The target is citrate lyase acyl carrier protein 2 from Enterobacteriaceae.

Target sequence: MKIIKDALAGTLESSDVMIRIGPSSEPGIRLELESLVKQQFGAAIEQVVRETLAKLGVERALVSVDDKGALECILRARVQAAALRAAEQTEIQWSAL

Starting nanobody binder, numbered sequentially along the chain: QVQLQESGGGLVQPGGSLRLSCAASGSSFGFYSLGWYRQAPGKQREQVATIRSNGRTNYADSVKGRFTISRDNAKNTVYLQMNSLKPEDTAVYYCNAEQGFTDRPTEESWGQGTQVTVSS

The predicted pose of the binder on its target:
Amino acid sequence: MKIIKDALAGTLESSDVMIRIGPSSEPGIRLELESLVKQQFGAAIEQVVRETLAKLGVERALVSVDDKGALECILRARVQAAALRAAEQTEIQWSAL
Amino acid sequence: QVQLQESGGGLVQPGGSLRLSCAASGSSFGFYSLGWYRQAPGKQREQVATIRSNGRTNYADSVKGRFTISRDNAKNTVYLQMNSLKPEDTAVYYCNAEQGFTDRPTEESWGQGTQVTVSS
């Protein structure tokens, strides 16, 4: 899956998380993390984000995570939604040709 | 590294308004945390306002209700709308951009500054 544009998923409300995904000029996932529970759970949050993107086949992206206490299932869903939105333009264009 | 260029400073009367602009070069502007800082002669540099990539803002108490920070990611620009200006707002205003990835040290970029003078 190739990230071709900036996209957002989620909100900054309590118990939610906002995910931004965008193209990167570098290989790999470059991650910014803010979280209400960063000190205790920051590593676990980062792992969920990286695992979710790896399962989607995203090898190159900028990612911003702003967590307001989201459950892991919400975090995974927001990462998936943001990644699909950031990649959808290429699939639509190819199918139209 | 992002490059930053401020504009919009100048001389204004007390009670007046100015809008500062800071243009950023490069891609990925939407991922930066951006801010305005100021330094008056003989004083330490102080934070005025910040805006995160998610749009969350923070203001110094001395400017709340008078100053508004905003960003336009399509134009790679951050703004500071300054209303009800006071002589105490006289300073050089600096634009700042930060990137804090988990796998590297936080990187900062600063503009060269723009002078704001509030005087009769």

All structures and binding effects described here are computed predictions, not experimental measurements.

What does Ser28Phe/Gly30Gln/Asn54Lys do to the starting binder?

It ranks far worse, so the starting design remains the parent sequence. Binder Ser28 originally grazes the target, the Gly30 backbone hydrogen-bonds to target Arg20, and Asn54 meets target Leu12 and hydrogen-bonds to Asp66. The variant cannot be placed reliably, and no single mutation can be blamed.

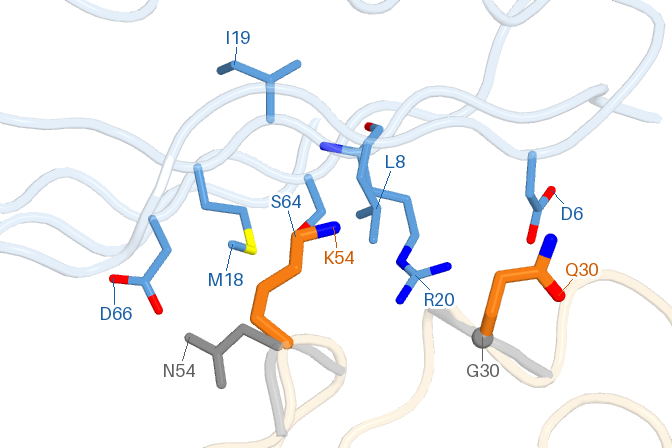
Asn54Lys and Gly30Gln are overlaid on the earlier pose near target Arg20 and Asp66, with old side chains gray, new ones orange and target residues blue. Here and below, any dashes link polar atoms that lie close in one sampled model; the text follows the consensus of the predictions, so the two can differ.

How does Ser53Leu/Phe101Glu fare?

The pair is predicted to diminish binding greatly, and no dependable complex emerges. In the parent sequence, Ser53 makes little contact, while Phe101 rests against target Arg30, Leu31, Glu32 and Leu62. Replacing that ring with a carboxylate beside Glu32 is a plausible cost, though Leu53 may contribute.

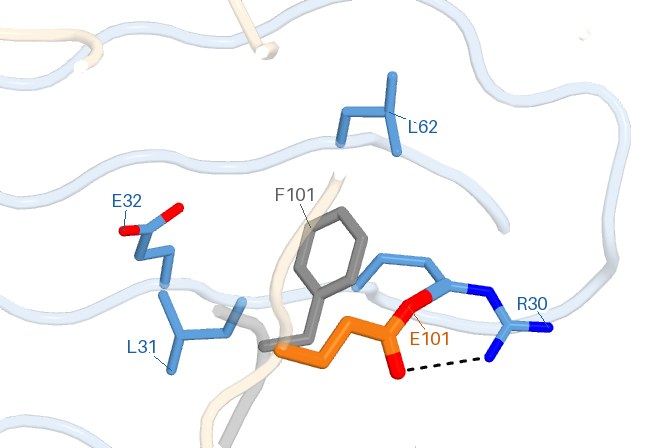
Phe101Glu is shown with target Arg30, Leu31, Glu32 and Leu62.

Does Arg56Asp make a difference?

It ranks about the same and is not kept. Binder Arg56 in CDR2 lies near the similarly charged target Lys68, whereas Asp56 only brushes target Leu12. Removing the apparent repulsion brings no evident benefit.

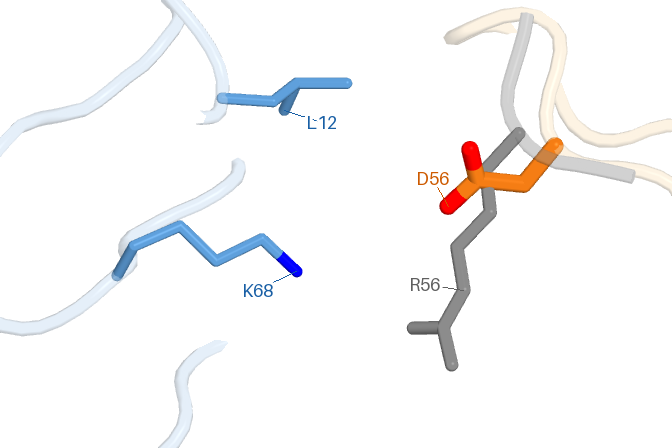
Arg56Asp appears near target Leu12 and Lys68.

What about Arg104Glu?

This mutation is expected to enhance affinity and enters the parent sequence. Binder Arg104 in CDR3 forms a salt bridge with target Glu26 but lies against the positive Arg30. Glu104 pairs with Arg30 instead. Turning repulsion into attraction probably outweighs losing the old bridge and two hydrogen bonds, from binder Gly100 to target Glu32 and from binder Thr102 to target Glu46.

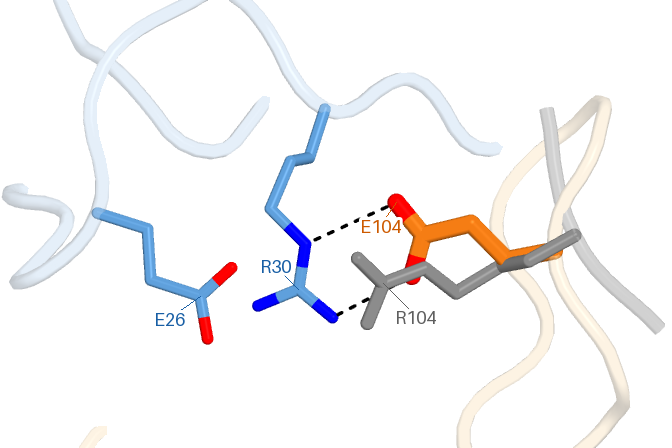
Arg104Glu is drawn with target Glu26 and Arg30.

What follows from Phe31Ile/Arg52Asp?

The design ranks much worse, with no trustworthy placement. Binder Phe31 in CDR1 normally covers target strand residues Arg20 to Gly22 and Leu62 to Ser64, while binder Arg52 forms a salt bridge with target Glu34. Isoleucine may cover that patch poorly, and aspartate could repel Glu34.

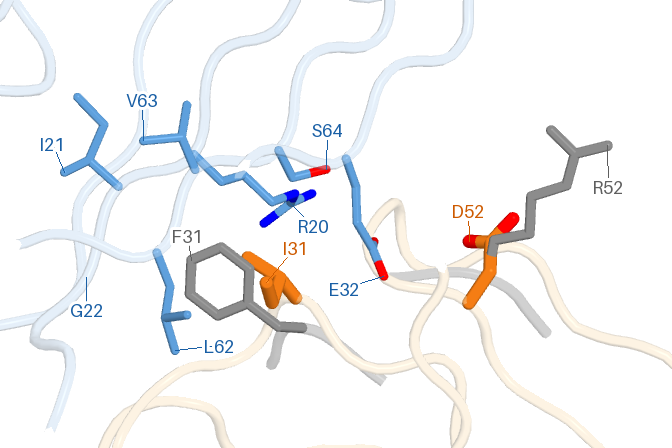
Phe31Ile/Arg52Asp is shown with target residues including Arg20, Glu32 and Leu62.

How does the binder respond to Ser53Arg/Asn54Arg?

It ranks worse. Where Ser53 makes only glancing contact, Arg53 forms salt bridges with target Glu32 and Asp66 and hydrogen-bonds to Ser64. Binder Arg54 trades a hydrogen bond to Asp66 for a salt bridge, while Gly30 loses its bond to target Arg20. The added contacts do not explain the decline, though stripping water from adjacent arginines may be costly.

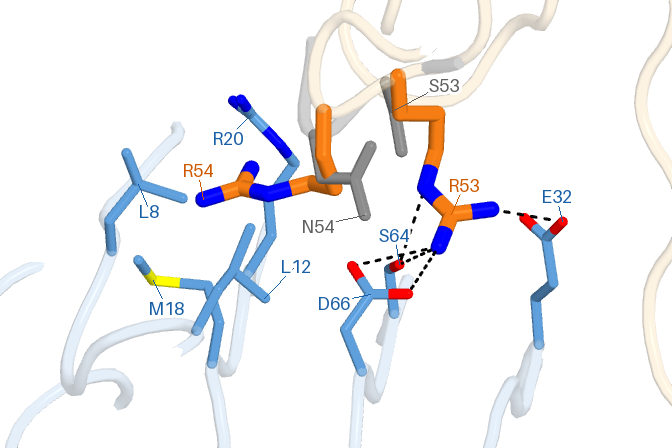
Ser53Arg/Asn54Arg appears with target Leu12, Glu32, Ser64 and Asp66.

Where does Phe31Trp/Thr102Glu lead?

Predicted binding is essentially unchanged, and the parent sequence stays. Binder Trp31 covers most of the phenylalanine's patch. Glu102 keeps the backbone hydrogen bond to target Leu31 and pairs with target Lys38, but sits near the negative Glu46. Gains and losses may cancel.

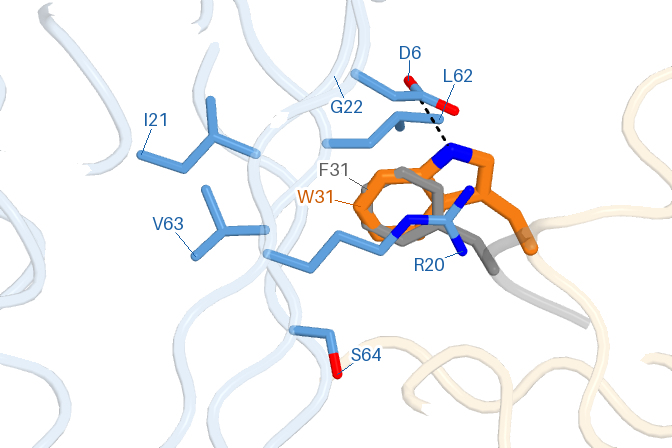
Phe31Trp is drawn beside target Arg20 to Gly22 and Leu62 to Ser64.

What is the effect of Gly30Glu/Glu104Asp?

A large reduction in affinity is expected, and the binding position becomes uncertain. A side chain at binder position 30 might disturb the backbone bond to target Arg20, and the shorter Asp104 might reach target Arg30 less well. This step cannot separate the two.

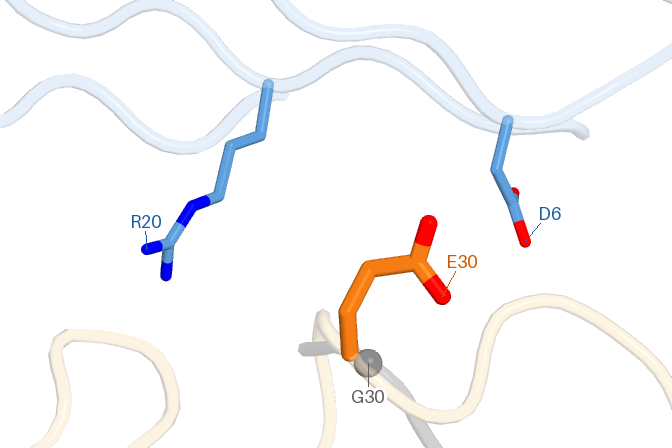
Gly30Glu is shown near target Asp6 and Arg20.

What happens with Ser53Ile/Thr106Pro?

The pair is predicted to boost binding, and both mutations carry forward. Binder Ile53 settles against target Glu32 and Ser64, where serine only skims the surface, although Gly30 loses its bond to target Arg20. Binder position 106 has no lasting contact before or after. Better packing, a stiffer CDR3 or both could be responsible.

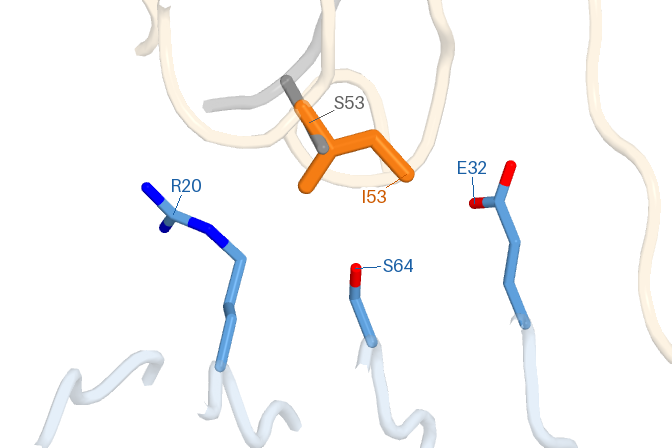
Ser53Ile appears with target Arg20, Glu32 and Ser64.

How does Phe31Glu/Thr102Leu compare?

It ranks worse than the updated parent sequence. Binder Glu31 gives up most of the ring's strand contacts for hydrogen bonds to target Ser25 and a salt bridge to Arg30, and binder Ile53 loses its contact with target Ser64. Leu102 keeps the backbone bond and lies against target Leu31, Leu33 and Glu46. The new contacts may not repay the lost aromatic packing.

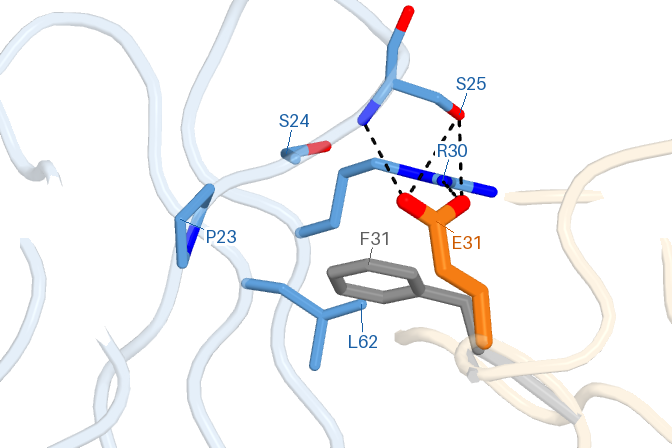
Phe31Glu is shown near target Ser25, Arg30 and Leu62, with the old binder overlaid on the new pose.

And Gly30Glu/Phe101Leu?

Binding is predicted to diminish sharply, with no convincing arrangement of the complex. Binder Gly30 sits lightly by target Asp6 and Arg20, where glutamate may fit poorly, and leucine may not replace the broad contact of Phe101 with target Arg30 to Glu32 and Leu62. Either could account for the loss.

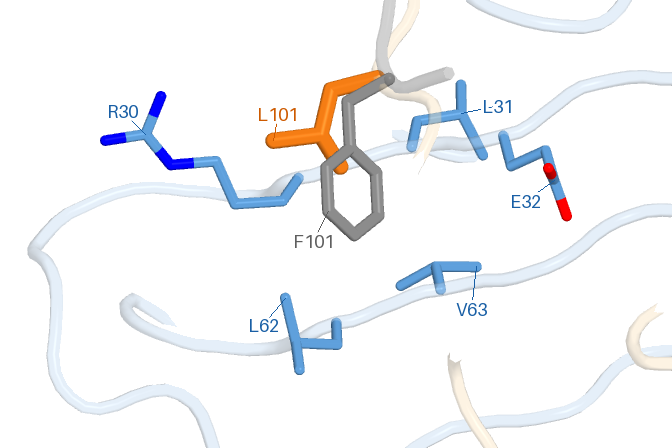
Phe101Leu is drawn with target Arg30, Leu31, Glu32 and Leu62.

Does Glu107Asp matter?

The ranking hardly moves, and Glu107 stays. Neither acid at this CDR3 position touches the target consistently, which probably explains the indifference.

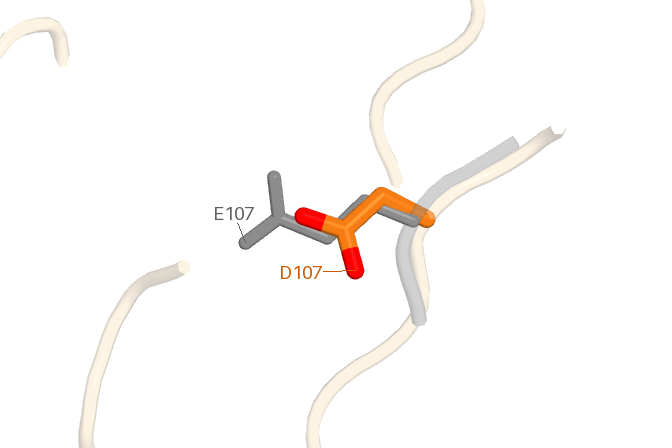
Glu107Asp is shown with no target residue close enough to draw.

What comes of Arg52Lys/Glu104Gln?

This step is expected to reduce affinity. Binder Lys52 preserves the salt bridge to target Glu34, but neutral Gln104 loses the one to target Arg30. That loss is the likelier cause, although the mutations are not tested separately.

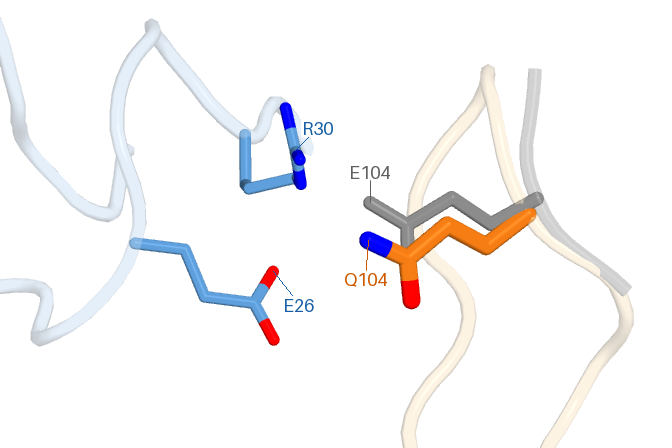
Glu104Gln appears beside target Glu26 and Arg30.

How does Arg52Lys/Thr102Ile/Asp103Gly turn out?

It ranks better and becomes the parent sequence. Binder Ile102 retains threonine's backbone bond to target Leu31 and adds packing against Leu31 and Glu46. Gly103 removes a negative charge near target Glu46, while Lys52 now only grazes target Glu34. Added packing and reduced repulsion may together outweigh the lost salt bridge.

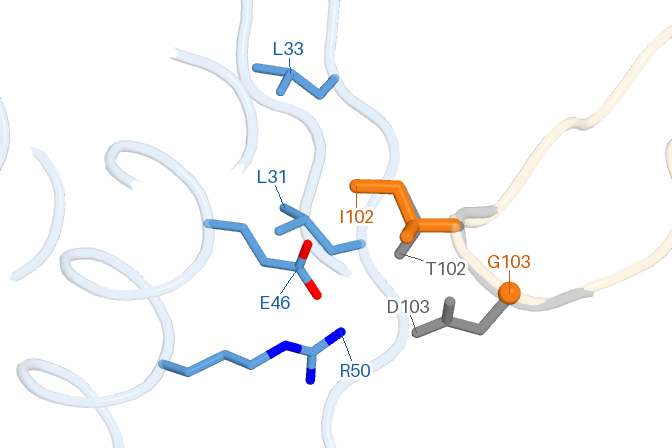
Thr102Ile and Asp103Gly are drawn with target Leu31, Leu33, Glu46 and Arg50.

What does Ile53Leu/Phe101Trp bring?

The result ranks worse. Binder Leu53 meets target Glu32 and Ser64 more loosely than isoleucine does, and binder Arg56 loses a salt bridge to target Asp66. Trp101 touches the same residues as phenylalanine. A looser CDR2 may be responsible, but the larger ring could also matter.

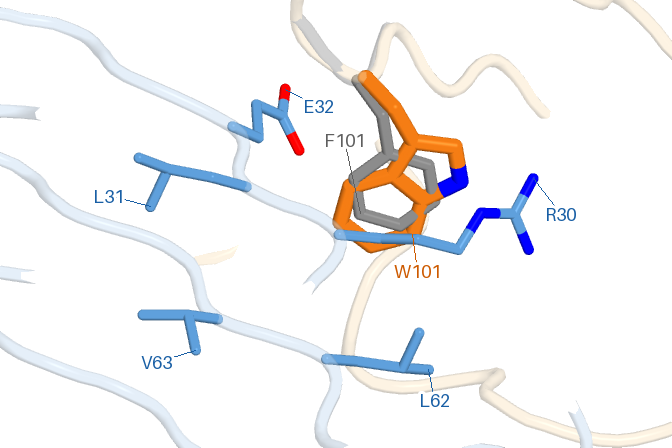
Phe101Trp is shown with target Arg30, Leu31, Glu32 and Leu62.

What changes with Glu98Ile/Gly100Ser?

Expected affinity stays about level, and neither mutation is kept. Binder position 98 makes no sustained contact either way, and Ser100, like glycine, only brushes target Leu31 and Glu32.

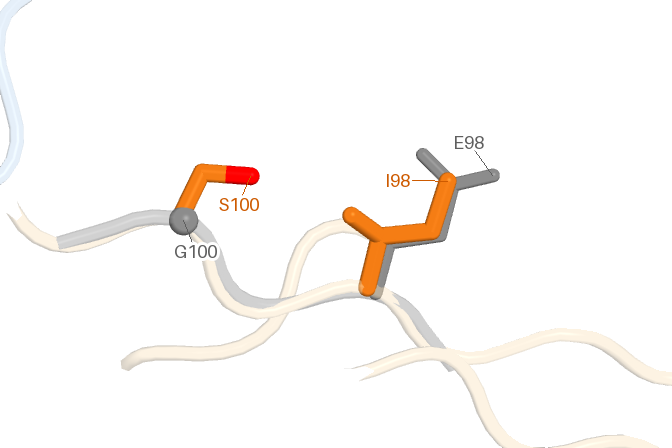
Glu98Ile/Gly100Ser appears with no target residue near enough to draw.

Which design ranks best overall?

It carries Arg52Lys/Ser53Ile/Thr102Ile/Asp103Gly/Arg104Glu/Thr106Pro and ranks far better than the start, with moderate confidence in its predicted interface.

Final sequence: QVQLQESGGGLVQPGGSLRLSCAASGSSFGFYSLGWYRQAPGKQREQVATIKINGRTNYADSVKGRFTISRDNAKNTVYLQMNSLKPEDTAVYYCNAEQGFIGEPPEESWGQGTQVTVSS

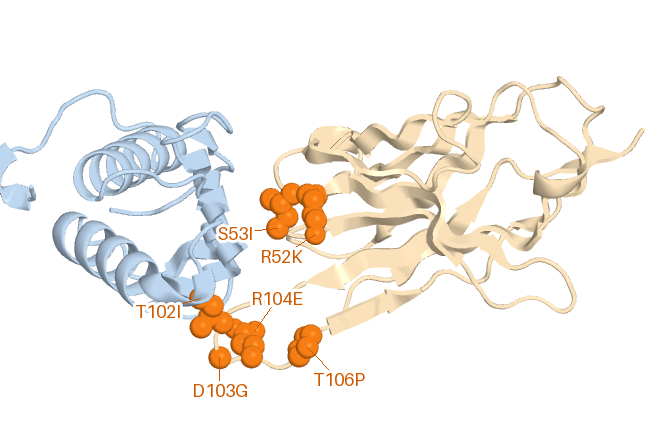
The whole final complex has the target in pale blue and the binder in pale orange, with side chains that differ from the start as orange spheres.

What does this target want from a binder?

The predictions favor aromatic rings at binder positions 31 and 101, lying across the target's strands around Leu62. Phenylalanine serves at both, and tryptophan appears tolerable at 31. They favor isoleucine at 53, against target Glu32 and Ser64, and at 102, where the backbone bonds to target Leu31, though both arrive alongside other mutations. The clearest single preference is binder Glu104 opposite target Arg30. The best design also keeps Asn54 bonded to target Asp66 and has no acid at binder position 103, near target Glu46.

The predictions disfavor variants that lose either aromatic ring, replace binder Gly30, shorten or neutralize Glu104, or put arginines at both 53 and 54. Extra salt bridges alone do not ensure better predicted binding.